# Editing a minibinder against a hemerythrin domain-containing protein from Lacibacter

Target sequence: MKRAEQLQKLSHQHHNGLMAVLLLKKGIEKKAAVDVLSSFIVHCWENELRTHFIKEEVYLHPHFLHLPDLMPMYEQMKAEHHTMRRMIDAVRNGETSEELITSFYTQLEQHIRFEERELFAYIQEHILEEHFAALEKSLGVLTASACSDYPIKFWE

Starting binder: DEAEEIRKKAEDLVERVAKENLSPEELQEILKELARLLLKGSDYDDAYDTASAALKRFFEIIHERQ

A model of the two together, with the target as the first chain:
């Protein structure tokens, strides 16, 4: 019923990721310049997504040691994070296109859905709450800002 | 360079965990530093891989001691 408090904090950050997906979809629909959309993607990565992915990788790691059946889902999460890091590298190197932007937000949306519907649901059923609380307190120094703060409102 | 510094620091932190009898507070500080190294290394595949392996080893050591 109610998701564990620590997973709720990660889930709240997923709302920002889905907002970024929505804004990118609108940008493509409105024929925004590829350079503007690419800059927005890098902005979201540097200010929010990169930190969020690291929190997930560190925060969820100890649980697969207690739940070995979790290992394939944890590795899927890391592989999807890696795929998106590669897309960010391509954007930064000027290897960007409408196709890459569409692939990125499609991957990001599917990734968030996988985490919410499969990974977090499995962890919620099997996890000891006290392990989450201690770990999240340790990770509280990592920072992020919202993607919607991007100054060029290409989605309008 | 920054990637080499990240690798050296991650390896040193895991060696401390493996060889020292650290308090829970000290282990939390090491975990924070490993997380910071992962964040710093997230744009450099080899630095990221080293920091990720260090994190895995950190948790394996702690788990074996339970």
């Amino acid at each position: 019923m109610k998701r564990a408090e620590q997973l709720q904090k990660l889930s709240h950050q997923h709302h920002n990721g889905l907002m970024a997906v929505l804004l990118l979809k609108k940008g493509i629909e409105k024929k925004a310049a590829v350079d503007v959309l690419s800059s927005f993607i890098v902005h979201c990565w540097e200010n929010e997504l990169r930190t969020h992915f690291i929190k997930e990788e560190v925060y969820l790691h100890p649980h697969f040691l207690h739940l070995p059946d979790l290992m394939p889902m944890y590795e899927q999460m890391k592989a999807e994070h890696h795929t998106m890091r590669r897309m960010i590298d391509a954007v930064r190197n000027g290897e960007t296109s409408e196709e890459l932007i569409t692939s990125f937000y499609t991957q990001l949306e599917q990734h968030i859905r996988f985490e919410e519907r499969e990974l977090f649901a499995y962890i919620q059923e099997h996890i000891l709450e006290e392990h989450f609380a201690a770990l999240e307190k340790s990770l509280g120094v990592l920072t992020a800002s919202a993607c919607s703060d991007y100054p060029i409102k290409f989605w309008e | 360079d920054e990637a080499e510094e990240i690798r050296k620091k991650a390896e040193d932190l895991v060696e401390r965990v493996a060889k020292e009898n650290l308090s829970p507070e000290e282990l939390q500080e090491i975990l924070k530093e490993l997380a910071r190294l992962l964040l710093k290394g997230s744009d450099y595949d080899d630095a990221y891989d080293t920091a990720s392996a260090a994190l895995k080893r950190f948790f394996e050591i702690i788990h074996e001691r339970q």

All structures and outcomes described here were predicted computationally, and none was tested experimentally.

## Helix 2 and its neighbours

Round 1 applied L31W/Q66Y to the starting binder. L31, in helix 2, had rested against target V58, while the terminal Q66 grazed target H66. Predicted binding was reduced, and the variant could not be placed reliably. Tryptophan may have been awkward to accommodate, but its effect could not be separated from the tyrosine's.

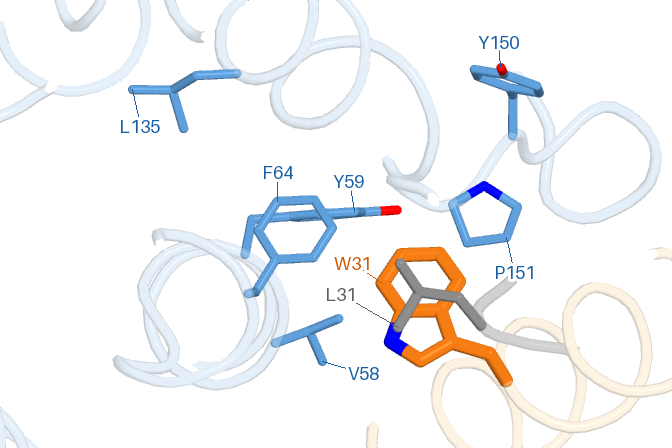
L31W is shown with target V58, Y59 and F64, with the old side chain gray, the new one orange and target residues blue. In every panel, a dashed line is a polar contact in that particular model; the description keeps to bonds found in a majority of the models.

Round 2 made L31M/K32Q/L38F/L39I along helix 2. These binder residues had touched target V58, S138, I54 and R50/I54, respectively, and L39 also hydrogen-bonded to R50 through backbone. A large predicted loss followed, with no dependable binding arrangement. The replaced leucines gave way to other hydrophobic residues, suggesting that shape might matter as well.

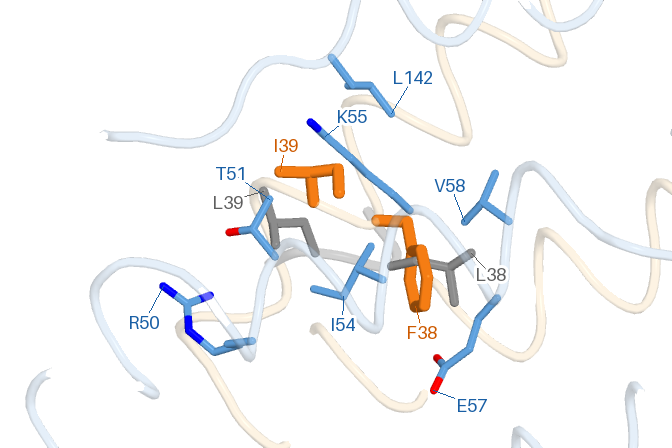
L39I and L38F are shown with target R50, T51, I54 and V58.

In round 3, D43E/Y48E altered two polar contacts. Binder D43 had formed salt bridges with target R50 and R92, and Y48, in helix 3, had hydrogen-bonded to target E57 and leaned on R85. The variant ranked far lower, and its placement was uncertain. Glutamate at 48 plausibly removed aromatic packing and brought a repelling charge near target E57.

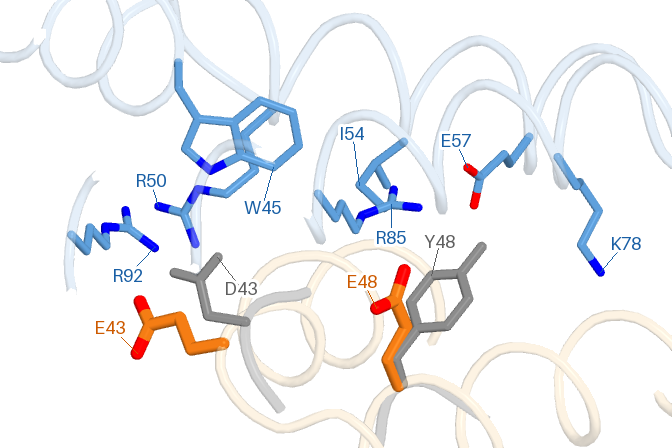
Y48E and D43E are shown with target R50, E57, R85 and R92, with the variant laid onto the earlier pose.

## Helix 3 and the surface around target H61

Round 4 introduced K56S/F59Y in helix 3, where both original residues touched target H61 and F59 also touched P62. Predicted binding was improved, and this became the best design so far. Binder Y59 kept the ring contacts and added a hydrogen bond to the backbone of target V58, while S56 only brushed H61. The added hydroxyl was a likely contributor, although shortening the lysine may also have helped.

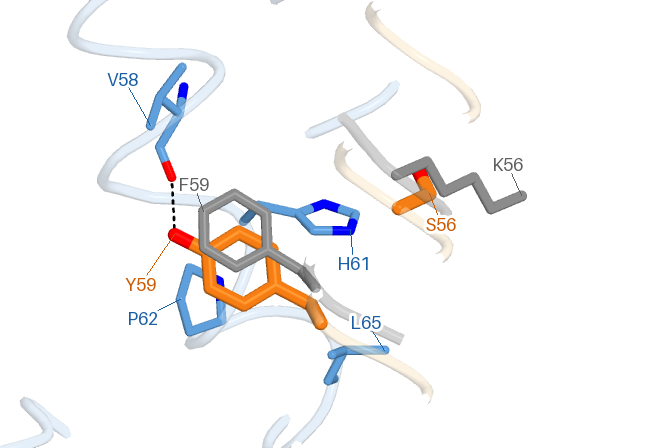
F59Y and K56S are shown with target V58, H61 and P62.

Round 5 added Q28M/L39E/Y48F/Q66E to that design. Binder Q28 had no consistent partner, L39 lay against target R50 and I54, Y48 engaged E57 and R85, and Q66 grazed H66. These edits were predicted to weaken binding greatly. The binder shifted, and E39 traded target I54 for a hydrogen bond to T51. F48 touched I54 and R85 but could not hydrogen-bond to E57, while M28 and E66 made little or no contact. Binder S52 also lost its hydrogen bond to target K78, so the new polar contact apparently failed to replace those lost.

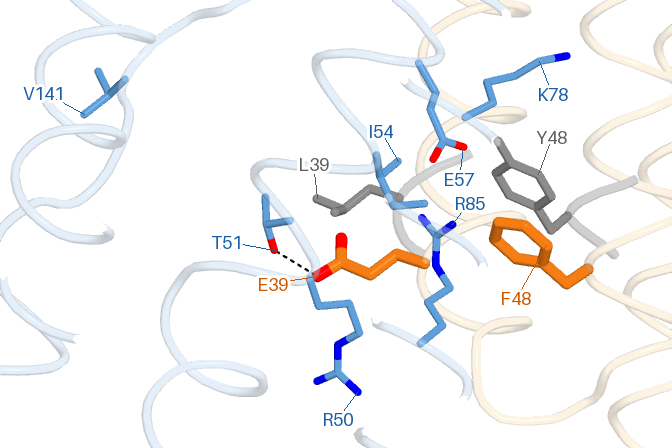
L39E and Y48F are shown with target R50, T51, I54, E57 and R85.

Round 6 tested L55V/H63P in helix 3, where L55 had rested on target V58 and binder H63 had skimmed target H66. Predicted binding was essentially unchanged, and the edits were not kept. V55 lost steady contact and P63 only grazed target H63. In a shifted pose, however, binder L31 reached target Y59, and binder Y59 exchanged target P62 for H63 and F64, perhaps compensating.

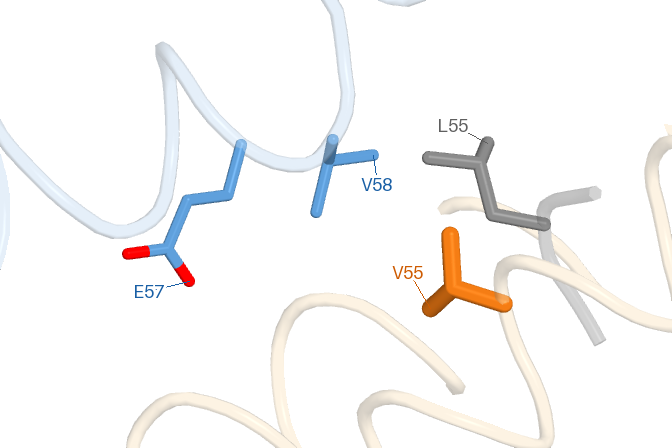
L55V is shown with target E57 and V58.

Round 7 made S56L/H63F, at binder positions in light contact with target H61 and H66, respectively. The result was a predicted loss. Yet L56 now touched target H61, F64 and L65, F63 touched P62, L65, H131 and L135, and binder Q28 reached L139. These added contacts did not explain the outcome.

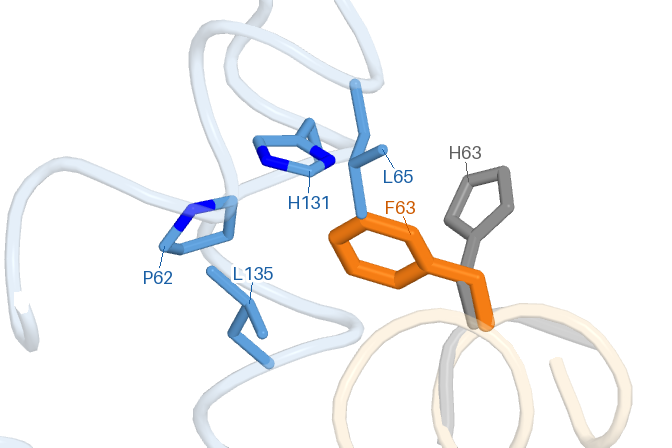
H63F is shown with target P62, L65, H131 and L135, with the old binder laid onto the new pose.

## The surface around target I54 and V58

Round 8 combined A35S/L38Y/L39E/Y59F. Binder A35 had touched target V58, L38 and L39 had covered I54, and L39 also met R50. Binder Y59 had bonded to the V58 backbone and touched H61 and P62. Predicted binding was sharply reduced, with no trustworthy pose. Polar groups facing hydrophobic side chains and removal of the tyrosine hydroxyl were both plausible causes.

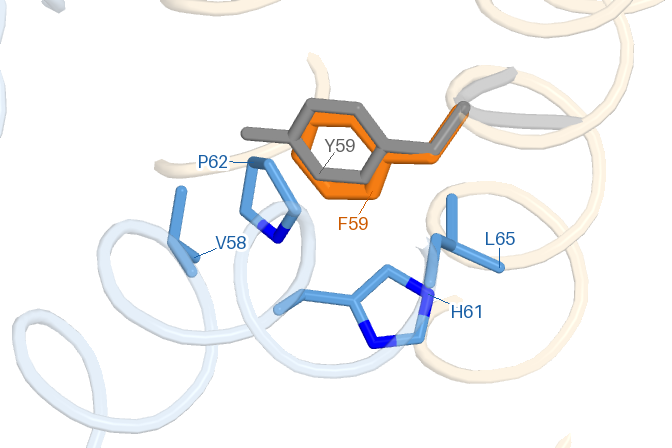
Y59F is shown with target V58, H61 and P62, with the variant laid onto the earlier pose.

Round 9 paired L31W/D45W. Binder L31 had contacted target V58, and D45, early in helix 3, had formed a salt bridge with target R86. The variant ranked lower than the best design so far. As the binder moved, W31 spread over target V58, Y59 and F64, and W45 lay against R85. The extra aromatic packing may not have repaid the lost salt bridge.

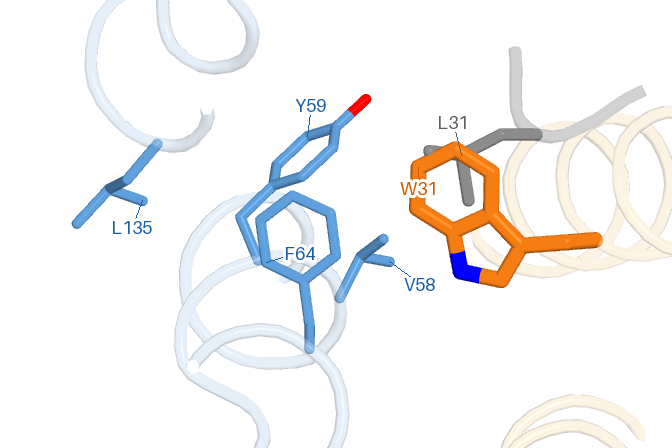
L31W is shown with target V58, Y59 and F64.

Round 10 made A35V/S42E in helix 2, where A35 sat against target V58 and S42 lightly touched R50 and R85. The predicted loss was large, and no reliable complex emerged. Glutamate might have seemed suited to the arginines, but both edits enlarged small residues and may have crowded the interface.

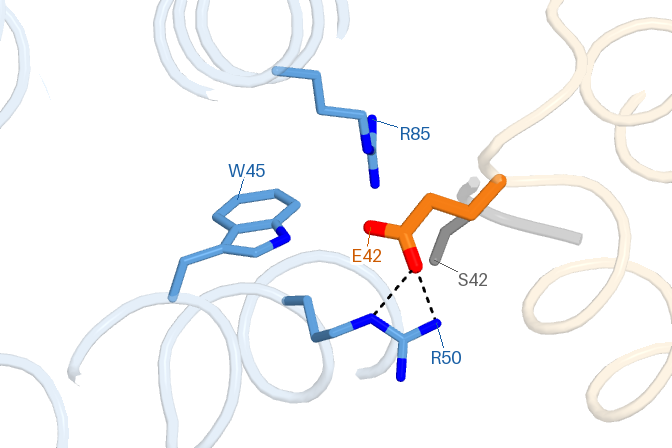
S42E is shown with target W45, R50 and R85.

In round 11, K32M/H63D replaced binder residues that only grazed target S138 and H66, respectively. The pair was predicted to weaken binding. M32 and D63 made only faint contact, with target Y59 and H63. The binder shifted, breaking its S52 hydrogen bond to target K78 and bringing its D45 near the like-charged target D89, both of which may have counted against it.

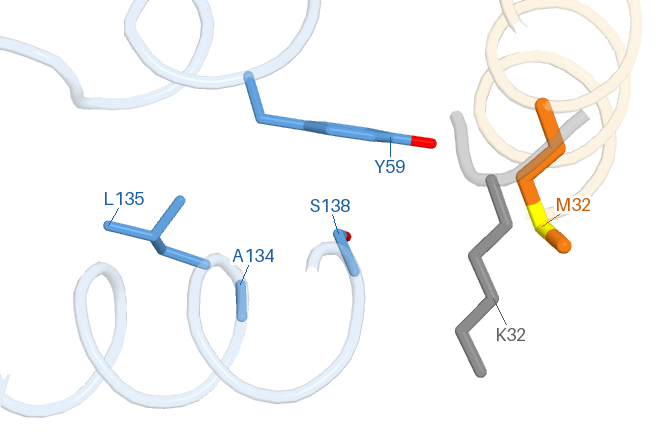
K32M is shown with target Y59, L135 and S138.

## Both helices, from target R50 to H66

Round 12 introduced L39A/S42T/A51V/H63F. Binder L39 had touched target R50 and I54, S42 had brushed R50 and R85, A51 had no steady partner, and binder H63 had grazed target H66. A large predicted gain made this the best design so far, on which subsequent rounds were built.

In the new pose, A39 kept target I54, while T42 lay against R85 and formed a backbone hydrogen bond with R86. V51 still had no steady target contact. Binder F63 met target H63, F64 and H66, and binder Y59 moved from target P62 to H63 and F64. The smaller residue at 39 may have let the binder settle with its aromatic rings against the target's. No edit could be credited alone, and H63F had accompanied a predicted loss in round 7, where it touched different residues.

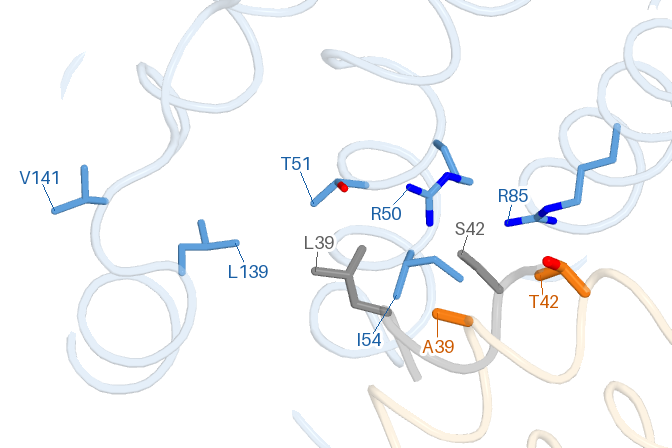
L39A and S42T are shown with target R50, I54 and R85.

Round 13 tested A39W/D45K/L55T/F63Y. Binder A39 had touched target I54, D45 had paired with R86, L55 had covered V58 and H61, and F63 had met H63, F64 and H66. Predicted binding was reduced. W39 reached target R50 and T51 as well as I54, but K45 had no partner and T55 kept only V58. In the shifted pose, binder Y63 touched target P62 and H66, and the S52 bond to target K78 disappeared. Charge reversal beside R86 and displacement of the binder's rings from target H63 and F64 probably contributed.

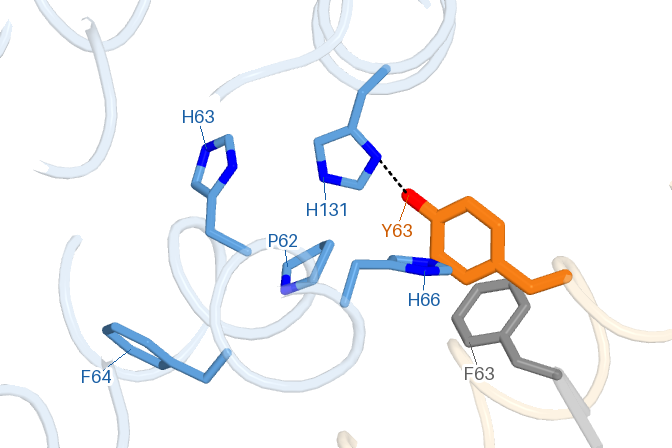
F63Y is shown with target P62, H63, F64 and H66.

Round 14 made A35V/Y59F. Binder A35 had faced target V58, while binder Y59 had bonded to the V58 backbone and touched H61, H63 and F64. This variant ranked far lower. V35 still touched V58, but F59 moved to target P62 and L135. The binder also lost the links from D45 to target R86, S52 to K78 and L55 to V58. Extra bulk at 35, the missing hydroxyl, or both may have unseated it.

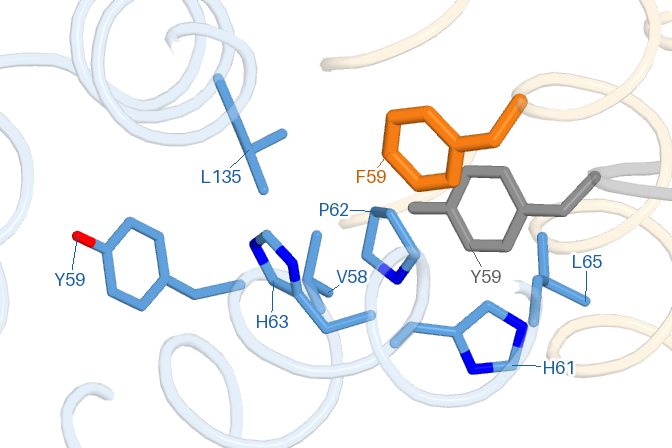
Y59F is shown with target V58, H61, P62, H63 and L135.

## Positions beside the contact surface

Round 15 applied K32A/I62V, in helices 2 and 3, where neither original residue consistently touched the target. Predicted binding was greatly reduced. A32 just reached target S138 and V62 made no steady contact, but the binder shifted, losing the hydrogen bonds from its S52 and S56 to target K78 and H61. The edited residues' contacts offered no explanation, so the effect may have been indirect.

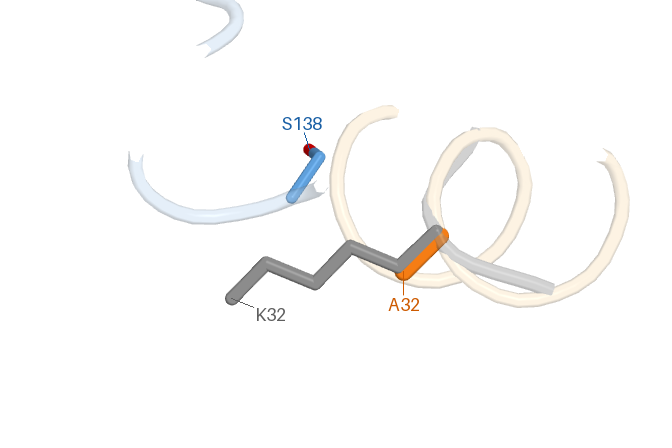
K32A is shown with target S138, with the old binder laid onto the new pose.

Round 16 made I30V/Y44N, in helix 2 and the following loop, also at positions without steady target contact. A predicted loss resulted. Neither new residue gained a partner, but binder Y59 slid from target H63 and F64 to P62, and the S52 bond to target K78 broke. The original residues may have supported the binder's own shape.

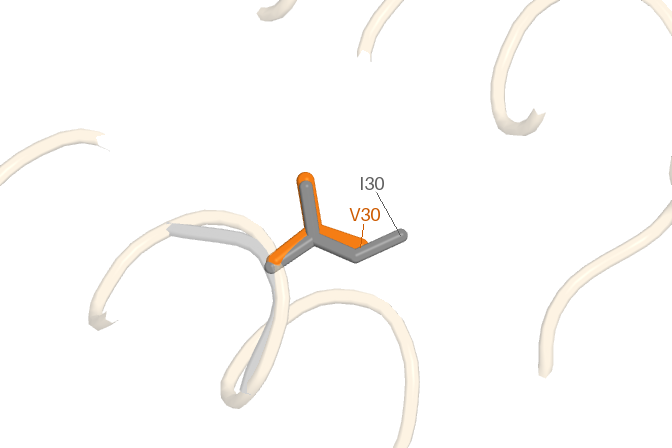
I30V is shown with the old binder laid onto the new pose, with no target residue close enough to draw.

## What the predictions favor

The best design overall came from round 12 and carried L39A/S42T/A51V/K56S/F59Y/H63F. It ranked far higher than the starting binder, and its interface was predicted with confidence.

Final binder: DEAEEIRKKAEDLVERVAKENLSPEELQEILKELARLLAKGTDYDDAYDTVSAALSRFYEIIFERQ

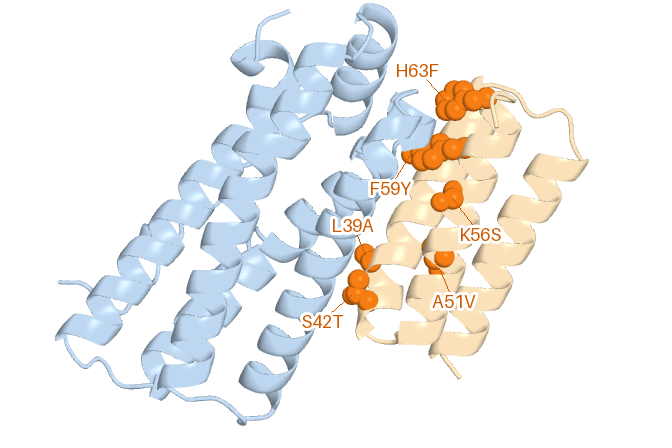
The final complex is shown with the target pale blue, the binder pale orange and the side chains that differ from the start as orange spheres.

The predictions favored modest hydrophobic side chains over target I54 and V58, supplied by alanines at binder positions 35 and 39 and leucines at 38 and 55, though a variant with valine at 55 ranked about the same. They also favored aromatic residues late in helix 3. Tyrosine at 59 bonded to the target's V58 backbone and touched H61, H63 and F64, while phenylalanine at 63 met target H63, F64 and H66. Binder E60 also lay against target H63.

The favored polar contacts joined binder T42 to target R85 and R86, D45 to R86, Y48 to E57, S52 to K78 and S56 to H61. Every variant seen to lose the K78 bond ranked lower.

Because edits always came in groups, the cautions are tentative. The predictions argued against tryptophan at binder position 31, larger residues at 35, aromatics at 38, glutamate at 39, loss of the acid at 45 and removal of the tyrosine hydroxyl at 48 or 59. They also gave no support to assuming that residues outside the interface could be trimmed safely.